User: Which surface of the target does this binder cover? The target is a DUF4440 domain-containing protein from the Parcubacteria group, and the binder is an 84-residue minibinder.

Target: MRDYKELIFELENKLQHPEVRKSVQELDGLISNDLIEFGSSGQVYTKKDVLVNLPSSTEIKFNMTDFDVIALGPDIVQSRFKTEKTNLQTGEITRSQRSSLWRNENGKWKMIFHQGTPTK

Starting binder: GMLSFEELVEKFLRQSTEEIKAEVRRILEALPPGEAERFIREFGFYLTDLAQDKSLSPEYRDRVRQILYAVLEVAQEWREKQRQ

Structure prediction before any mutation:
Amino acid sequence: MRDYKELIFELENKLQHPEVRKSVQELDGLISNDLIEFGSSGQVYTKKDVLVNLPSSTEIKFNMTDFDVIALGPDIVQSRFKTEKTNLQTGEITRSQRSSLWRNENGKWKMIFHQGTPTK
Amino acid sequence: GMLSFEELVEKFLRQSTEEIKAEVRRILEALPPGEAERFIREFGFYLTDLAQDKSLSPEYRDRVRQILYAVLEVAQEWREKQRQ
């Protein structure tokens, strides 16, 4: 039995890594053409938005906790986790609960959905 | 005048990644910041749609994707300079 939890944990971490977020090619490889993201402020983002419009983040320290993965089928899984993000320029800390759907597309796992809900 | 998006793609298909980047830098530096940002958004969306157009061959789509990467990498460099 393949354990998707470690794989998806690594992919979620990869998406938050500053070097990956600066690489359009890395992002393109991790995000499905079908991506929909419901942003924590109520915005809706598509793959075009992620690749073209989103500015490079300033340095962010990112931490995931309570990470879990539910297999919904052989080629689709749901991640669920909490995040704590620290803006390294301002010291501001933001927290959220998040979920993603990942789909295996021709042997590559790509994010097709992401949603974050702010928490205290 | 300025080349259309279709003309830019035709030009870039015949260029190396570094030649594409050099041309995009010239385009962005020649425009006011608001116009440069609009170019990035509109050309980036154009390239993304073209790279996903299944009526085109996979090889052509892959080449457009490499153009897209070059363009957006320069866009990121340009945007970082605007913040400084």

Model: It covers a largely helical patch: target K22, V24, Q25 and D28 on one side, K48, L51 and V52 on the other, and loop residues such as N33 and N53 nearby. The binder meets it with its third and fourth helices. Every structure and outcome here is computed, with no affinity measurement behind it. Each variant is compared with the baseline, the best design up to that point.

User: The first variant pairs R41Q with R79F. Binder R41 grazes target V52 and N53, while R79 hydrogen-bonds to the V52 backbone. How does it fare?

Model: Predicted affinity decreases sharply, and no reliable binding pose emerges. Phenylalanine cannot replace arginine's hydrogen bond, which may matter, though the two swaps are not separated here.

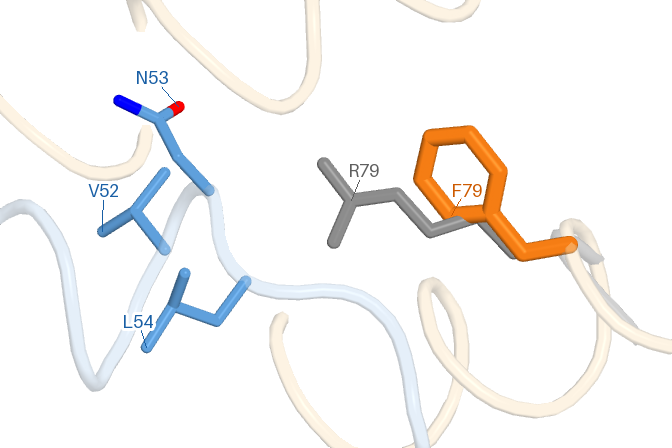
R79F laid onto the baseline pose near target V52, N53 and L54, with the old side chain gray, the new one orange and target residues blue. These views use one predicted model apiece and draw its polar contacts as dashes; the text goes by what most predictions agree on, which may be fewer bonds.

User: What about T48D? Binder T48, in helix 3, rests against target K48.

Model: It is predicted to be very damaging, leaving no dependable pose. An acid beside a lysine looks attractive, but this spot may need uncharged packing against the lysine's hydrocarbon stem.

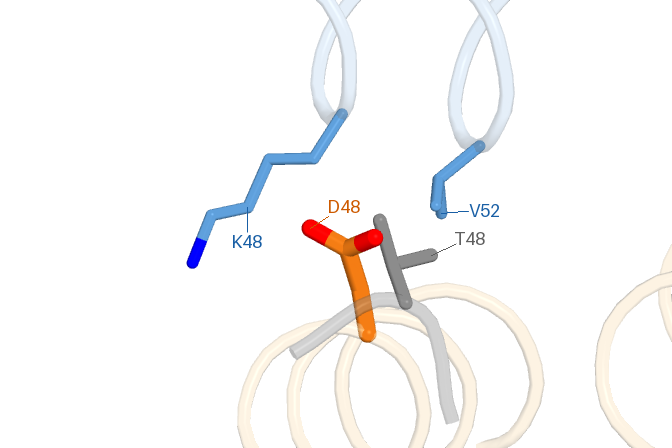
T48D with target K48 and V52.

User: Next come F45M and Y69N. Binder F45 packs against target K48, V52 and N53. Y69 lies on target V24, Q25 and D28, and hydrogen-bonds to D28.

Model: The pair is strongly disfavored by the calculation, and the binder cannot be placed with confidence. Each interface helix loses an aromatic ring, probably sacrificing broad packing, but the blame cannot be divided.

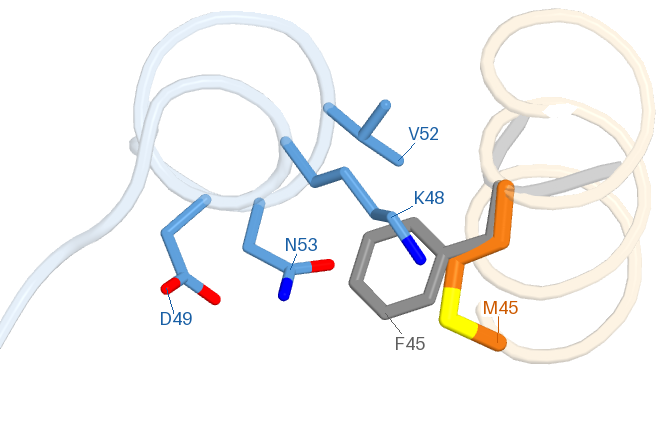
F45M laid onto the baseline pose beside target K48, D49, V52 and N53.

User: And D62R, in helix 4, where the aspartate makes no lasting target contact?

Model: Predicted affinity is about unchanged. The arginine finds no partner either, which likely explains why reversing the charge matters so little. The baseline stays.

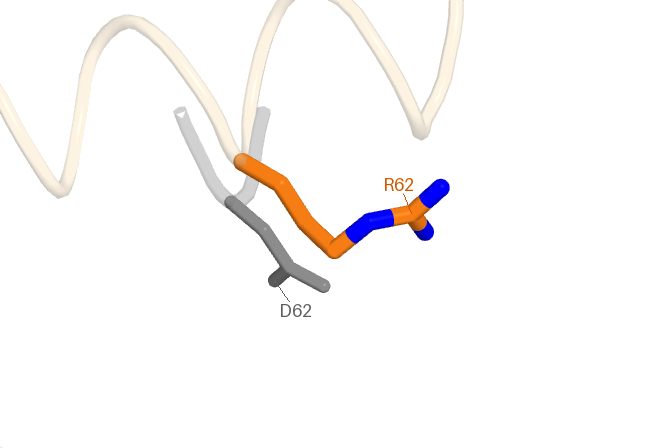
D62R, with no target residue close enough to be drawn.

User: Binder Q52, in helix 3, both packs against target N33 and hydrogen-bonds to it. What does Q52I do?

Model: It is expected to enhance affinity, and it joins the baseline. Isoleucine keeps the packing on N33 without the hydrogen bond, while binder F45 loses touch with target N53. The contacts alone don't explain the gain, though a nonpolar side chain may be cheaper to remove from water.

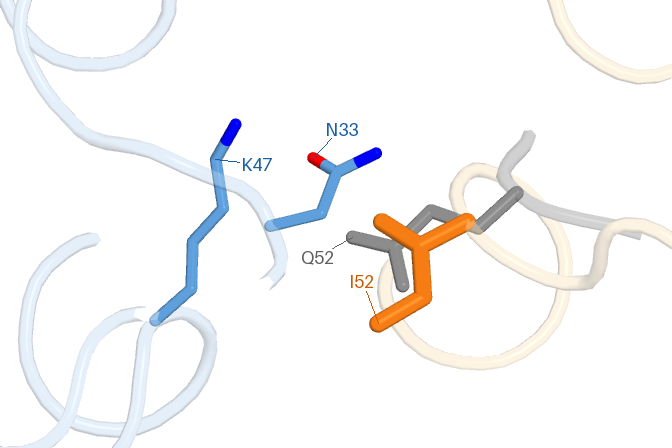
Q52I with target N33 and K47.

User: Now D49W. Binder D49 lies against target K48 and forms a salt bridge with it.

Model: Predicted affinity falls steeply, with no trustworthy pose. Tryptophan removes the charge pairing and adds considerable bulk, and either could be responsible.

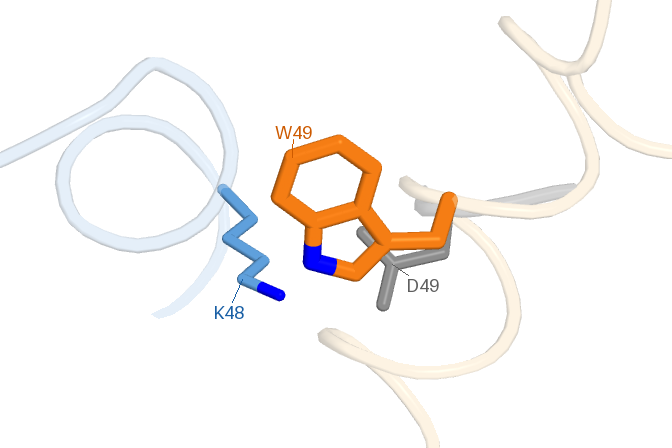
D49W laid onto the baseline pose next to target K48.

User: How about R79Y with R83D? Binder R79 bonds to the backbone of target V52, and R83 touches target S57.

Model: Together they are expected to reduce affinity greatly, and no convincing complex forms. Both variants with a ring at binder position 79 fare badly, suggesting that the arginine's backbone bond is valuable. Each carries a second swap, however, so that remains uncertain.

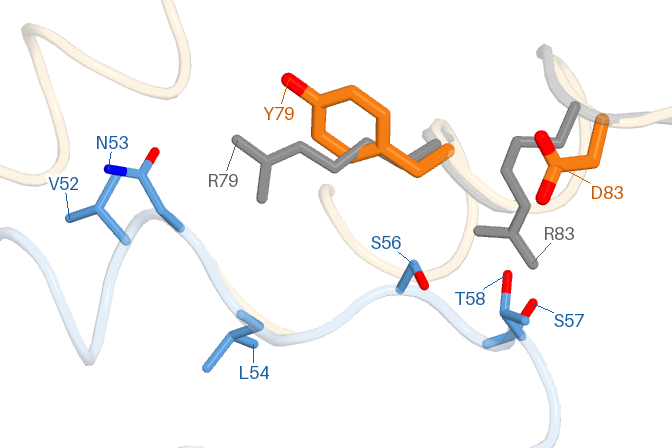
R79Y and R83D laid onto the baseline pose near target V52, N53, L54, S56, S57 and T58.

User: Binder L72, in helix 4, sits among target V24, L51 and V52. What happens with L72F?

Model: The calculation heavily disfavors it. Phenylalanine still reaches V24 and V52 but misses L51, and binder R79 loses its backbone hydrogen bond. This hydrophobic site seems to care about shape, and the rigid ring probably fits it poorly.

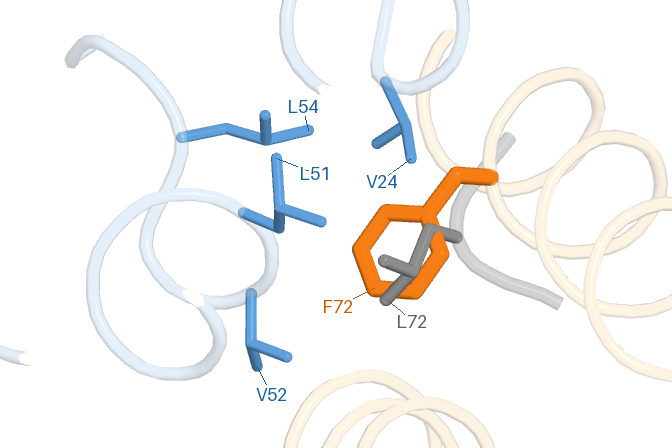
L72F with target V24, L51, V52 and L54.

User: Take R41K with T48V. Binder R41 only brushes target V52 and N53, and T48 packs against target K48.

Model: These are predicted to be tolerated, with no clear gain, so neither is kept. The new lysine packs on target V52, and the valine preserves the K48 contact. Valine resembles threonine in shape, so the hydroxyl appears dispensable. Given the aspartate result, a compact, uncharged residue seems to suit binder position 48.

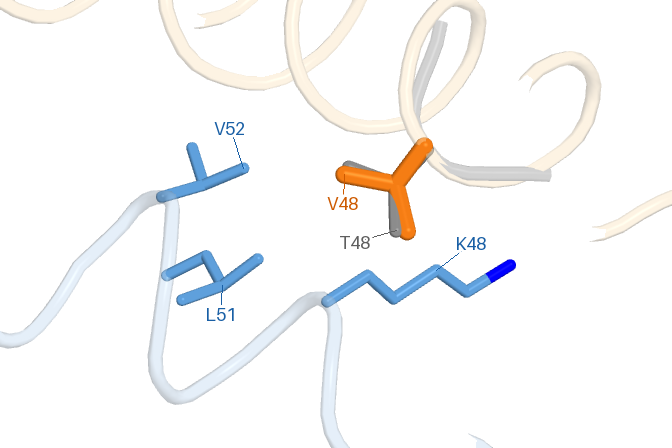
T48V with target K48, L51 and V52.

User: What of F45L alone? In this baseline, binder F45 contacts target K48, D49 and V52.

Model: A large decrease in affinity is predicted, and the pose becomes unreliable. This isolates the position: leucine is hydrophobic too, but apparently cannot replace the ring's broad, flat surface.

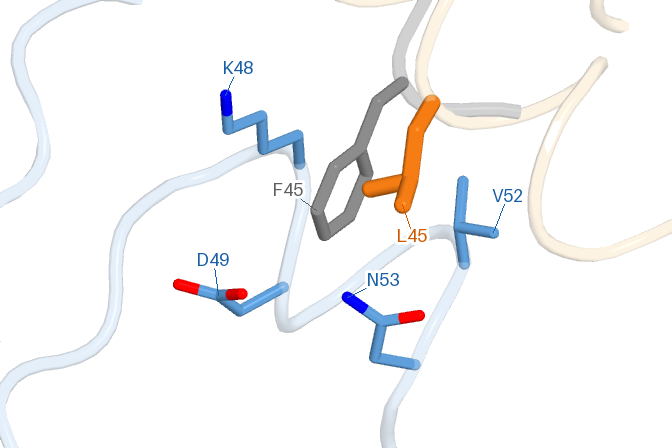
F45L with target K48, D49, V52 and N53.

User: Then K54R and L68M. Binder K54, in a loop, has no stable target contact, and L68, in helix 4, only just reaches target L51.

Model: The combination is predicted to be advantageous, and both swaps join Q52I in the baseline. Arginine forms a salt bridge with target D34, while methionine packs against L51. Their extra reach plausibly closes two gaps, although neither can be credited alone.

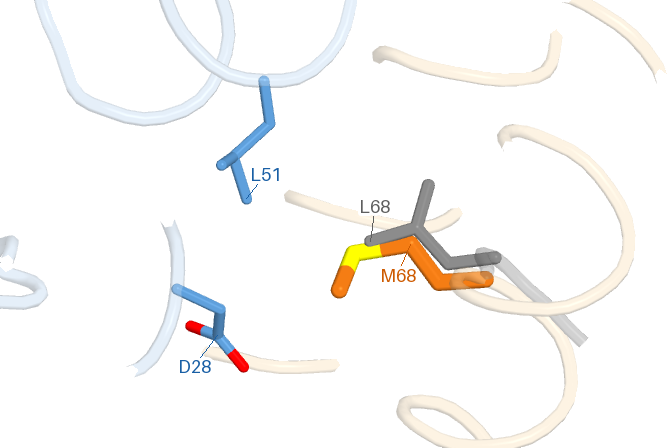
L68M with target D28 and L51.

User: What follows from R41Q with F45Y? Binder R41 now skims only target V52, and F45 packs on target K48 and V52.

Model: The calculation has no real preference, so the baseline stands. Glutamine hydrogen-bonds to target N53. Tyrosine keeps the ring's packing, also touches target D49, and hydrogen-bonds to D49 and N53. These bonds may merely replace bonds to water. Since R41Q is tolerated here, R79F looks the likelier culprit in the first variant.

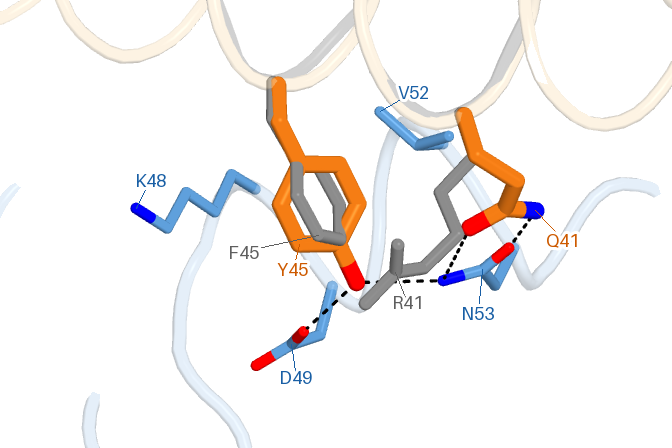
F45Y and R41Q with target K48, D49, V52 and N53.

User: Consider I52Q with Y69F. Binder I52 packs on target N33, while Y69 covers target V24, Q25 and D28 and hydrogen-bonds to D28.

Model: This variant is expected to reduce affinity. Glutamine touches N33 without a hydrogen bond, and phenylalanine keeps the packing but cannot bond to D28. Binder Q76 gains a contact with target L54, evidently without compensating. Undoing Q52I could account for the decline, so the value of the tyrosine hydroxyl is unresolved.

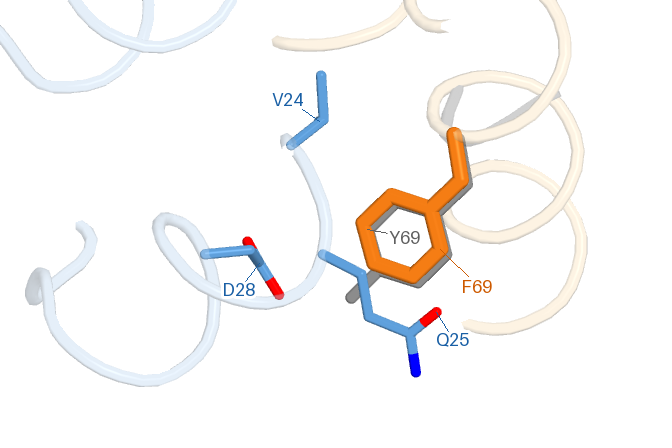
Y69F with target V24, Q25 and D28.

User: And Q15M with R41Q? Binder Q15, in a loop, has no persistent target contact, and R41 is at the edge of target V52.

Model: Predicted affinity holds about level, and neither swap is carried forward. Methionine makes no steady contact, glutamine again bonds to target N53, and binder Q76 bonds to the backbone of target K22. Extra hydrogen bonds at the rim seem to buy little.

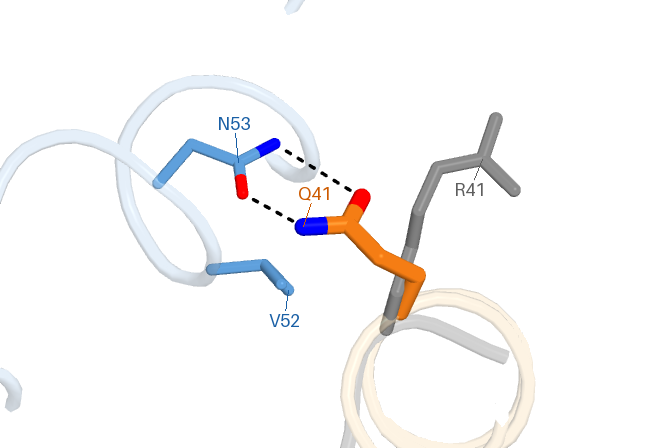
R41Q with target V52 and N53.

User: What does F45Y do by itself, starting from phenylalanine's packing on target K48 and V52?

Model: It is predicted to be tolerated, without displacing the baseline. Tyrosine retains both contacts and hydrogen-bonds to target D49 and N53. Set beside leucine, this suggests that the ring is what counts and the hydroxyl is optional.

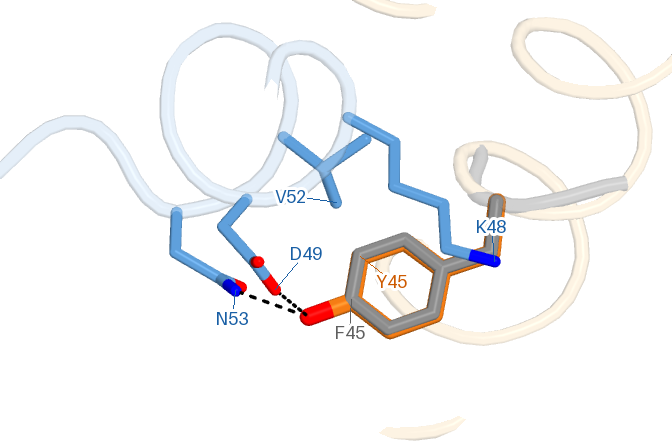
F45Y with target K48, D49, V52 and N53.

User: Now G44A with L72V. Binder G44, in helix 3, hardly meets target V52, and L72 packs against target V24, L51 and V52.

Model: Predicted affinity decreases substantially. Alanine packs on V52, but valine reaches only V24. Binder F45 gains contact with target D49 and Q76 bonds to the target K22 backbone, without rescuing the variant. Valine is probably too short, consistent with a site that fits leucine closely, though the alanine may contribute.

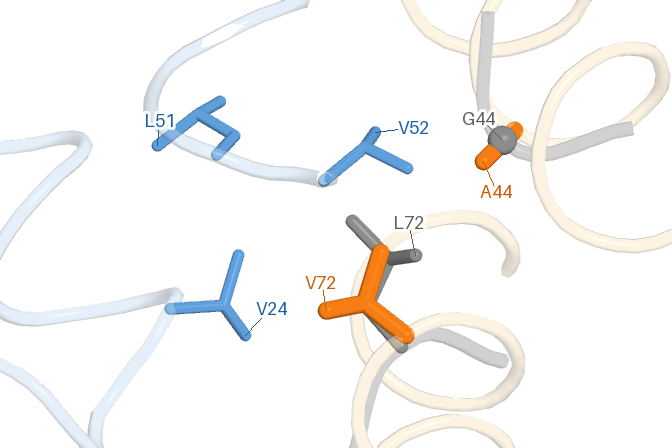
L72V and G44A with target V24, L51 and V52.

User: What about F45Y with D49F? Binder F45 packs on target K48 and V52, and binder D49 packs and forms a salt bridge with K48.

Model: The variant is predicted to be severely damaging. The pose shifts, and the new phenylalanine has no steady contact, while tyrosine keeps its packing and bonds to target D49 and N53. Because F45Y alone is neutral, D49F is the likely cause. As with tryptophan, a bulky ring replaces the salt bridge.

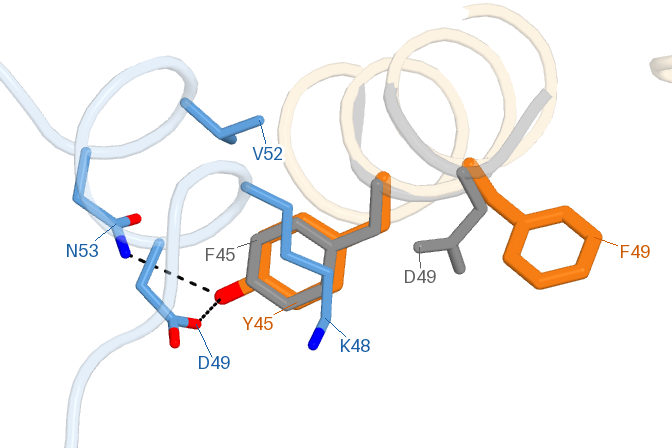
F45Y and D49F with target K48, D49, V52 and N53.

User: Which design comes out best, and what does this target want?

Model: The best carries Q52I, K54R and L68M. It is strongly favored over the start by the calculation, and its predicted interface is confident.

Final binder: GMLSFEELVEKFLRQSTEEIKAEVRRILEALPPGEAERFIREFGFYLTDLAIDRSLSPEYRDRVRQIMYAVLEVAQEWREKQRQ

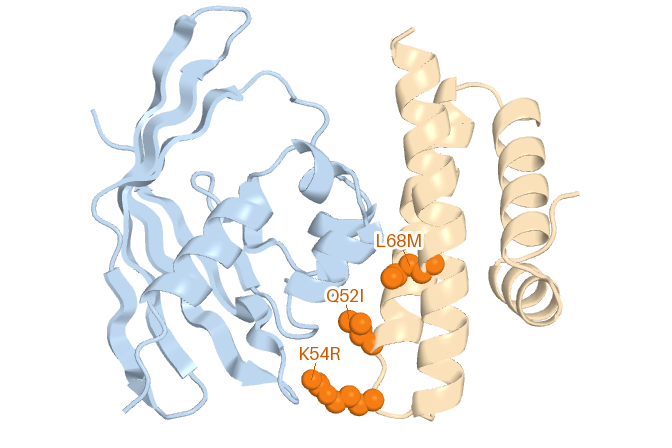
The whole final complex, with the target pale blue, the binder pale orange and side chains that differ from the start as orange spheres.

The predictions favor a closely fitted hydrophobic center: binder L72 against target V24, L51 and V52, and a phenylalanine or tyrosine at binder 45 over target K48 and V52. That lysine is best flanked by a compact, uncharged residue at binder 48 and an aspartate at binder 49. They also favor isoleucine at binder 52 against target N33 and, as a pair, binder R54 reaching target D34 and M68 reaching target L51.

Binder Y69 and R65 engage target D28, and R79 bonds to the target V52 backbone. These look worth keeping, though none is tested alone. Binder positions 15, 41 and 62 accept some change with little predicted gain. The calculations argue against resizing binder L72, removing the ring at 45, placing an acid at 48, or putting aromatics at 49 and probably 79.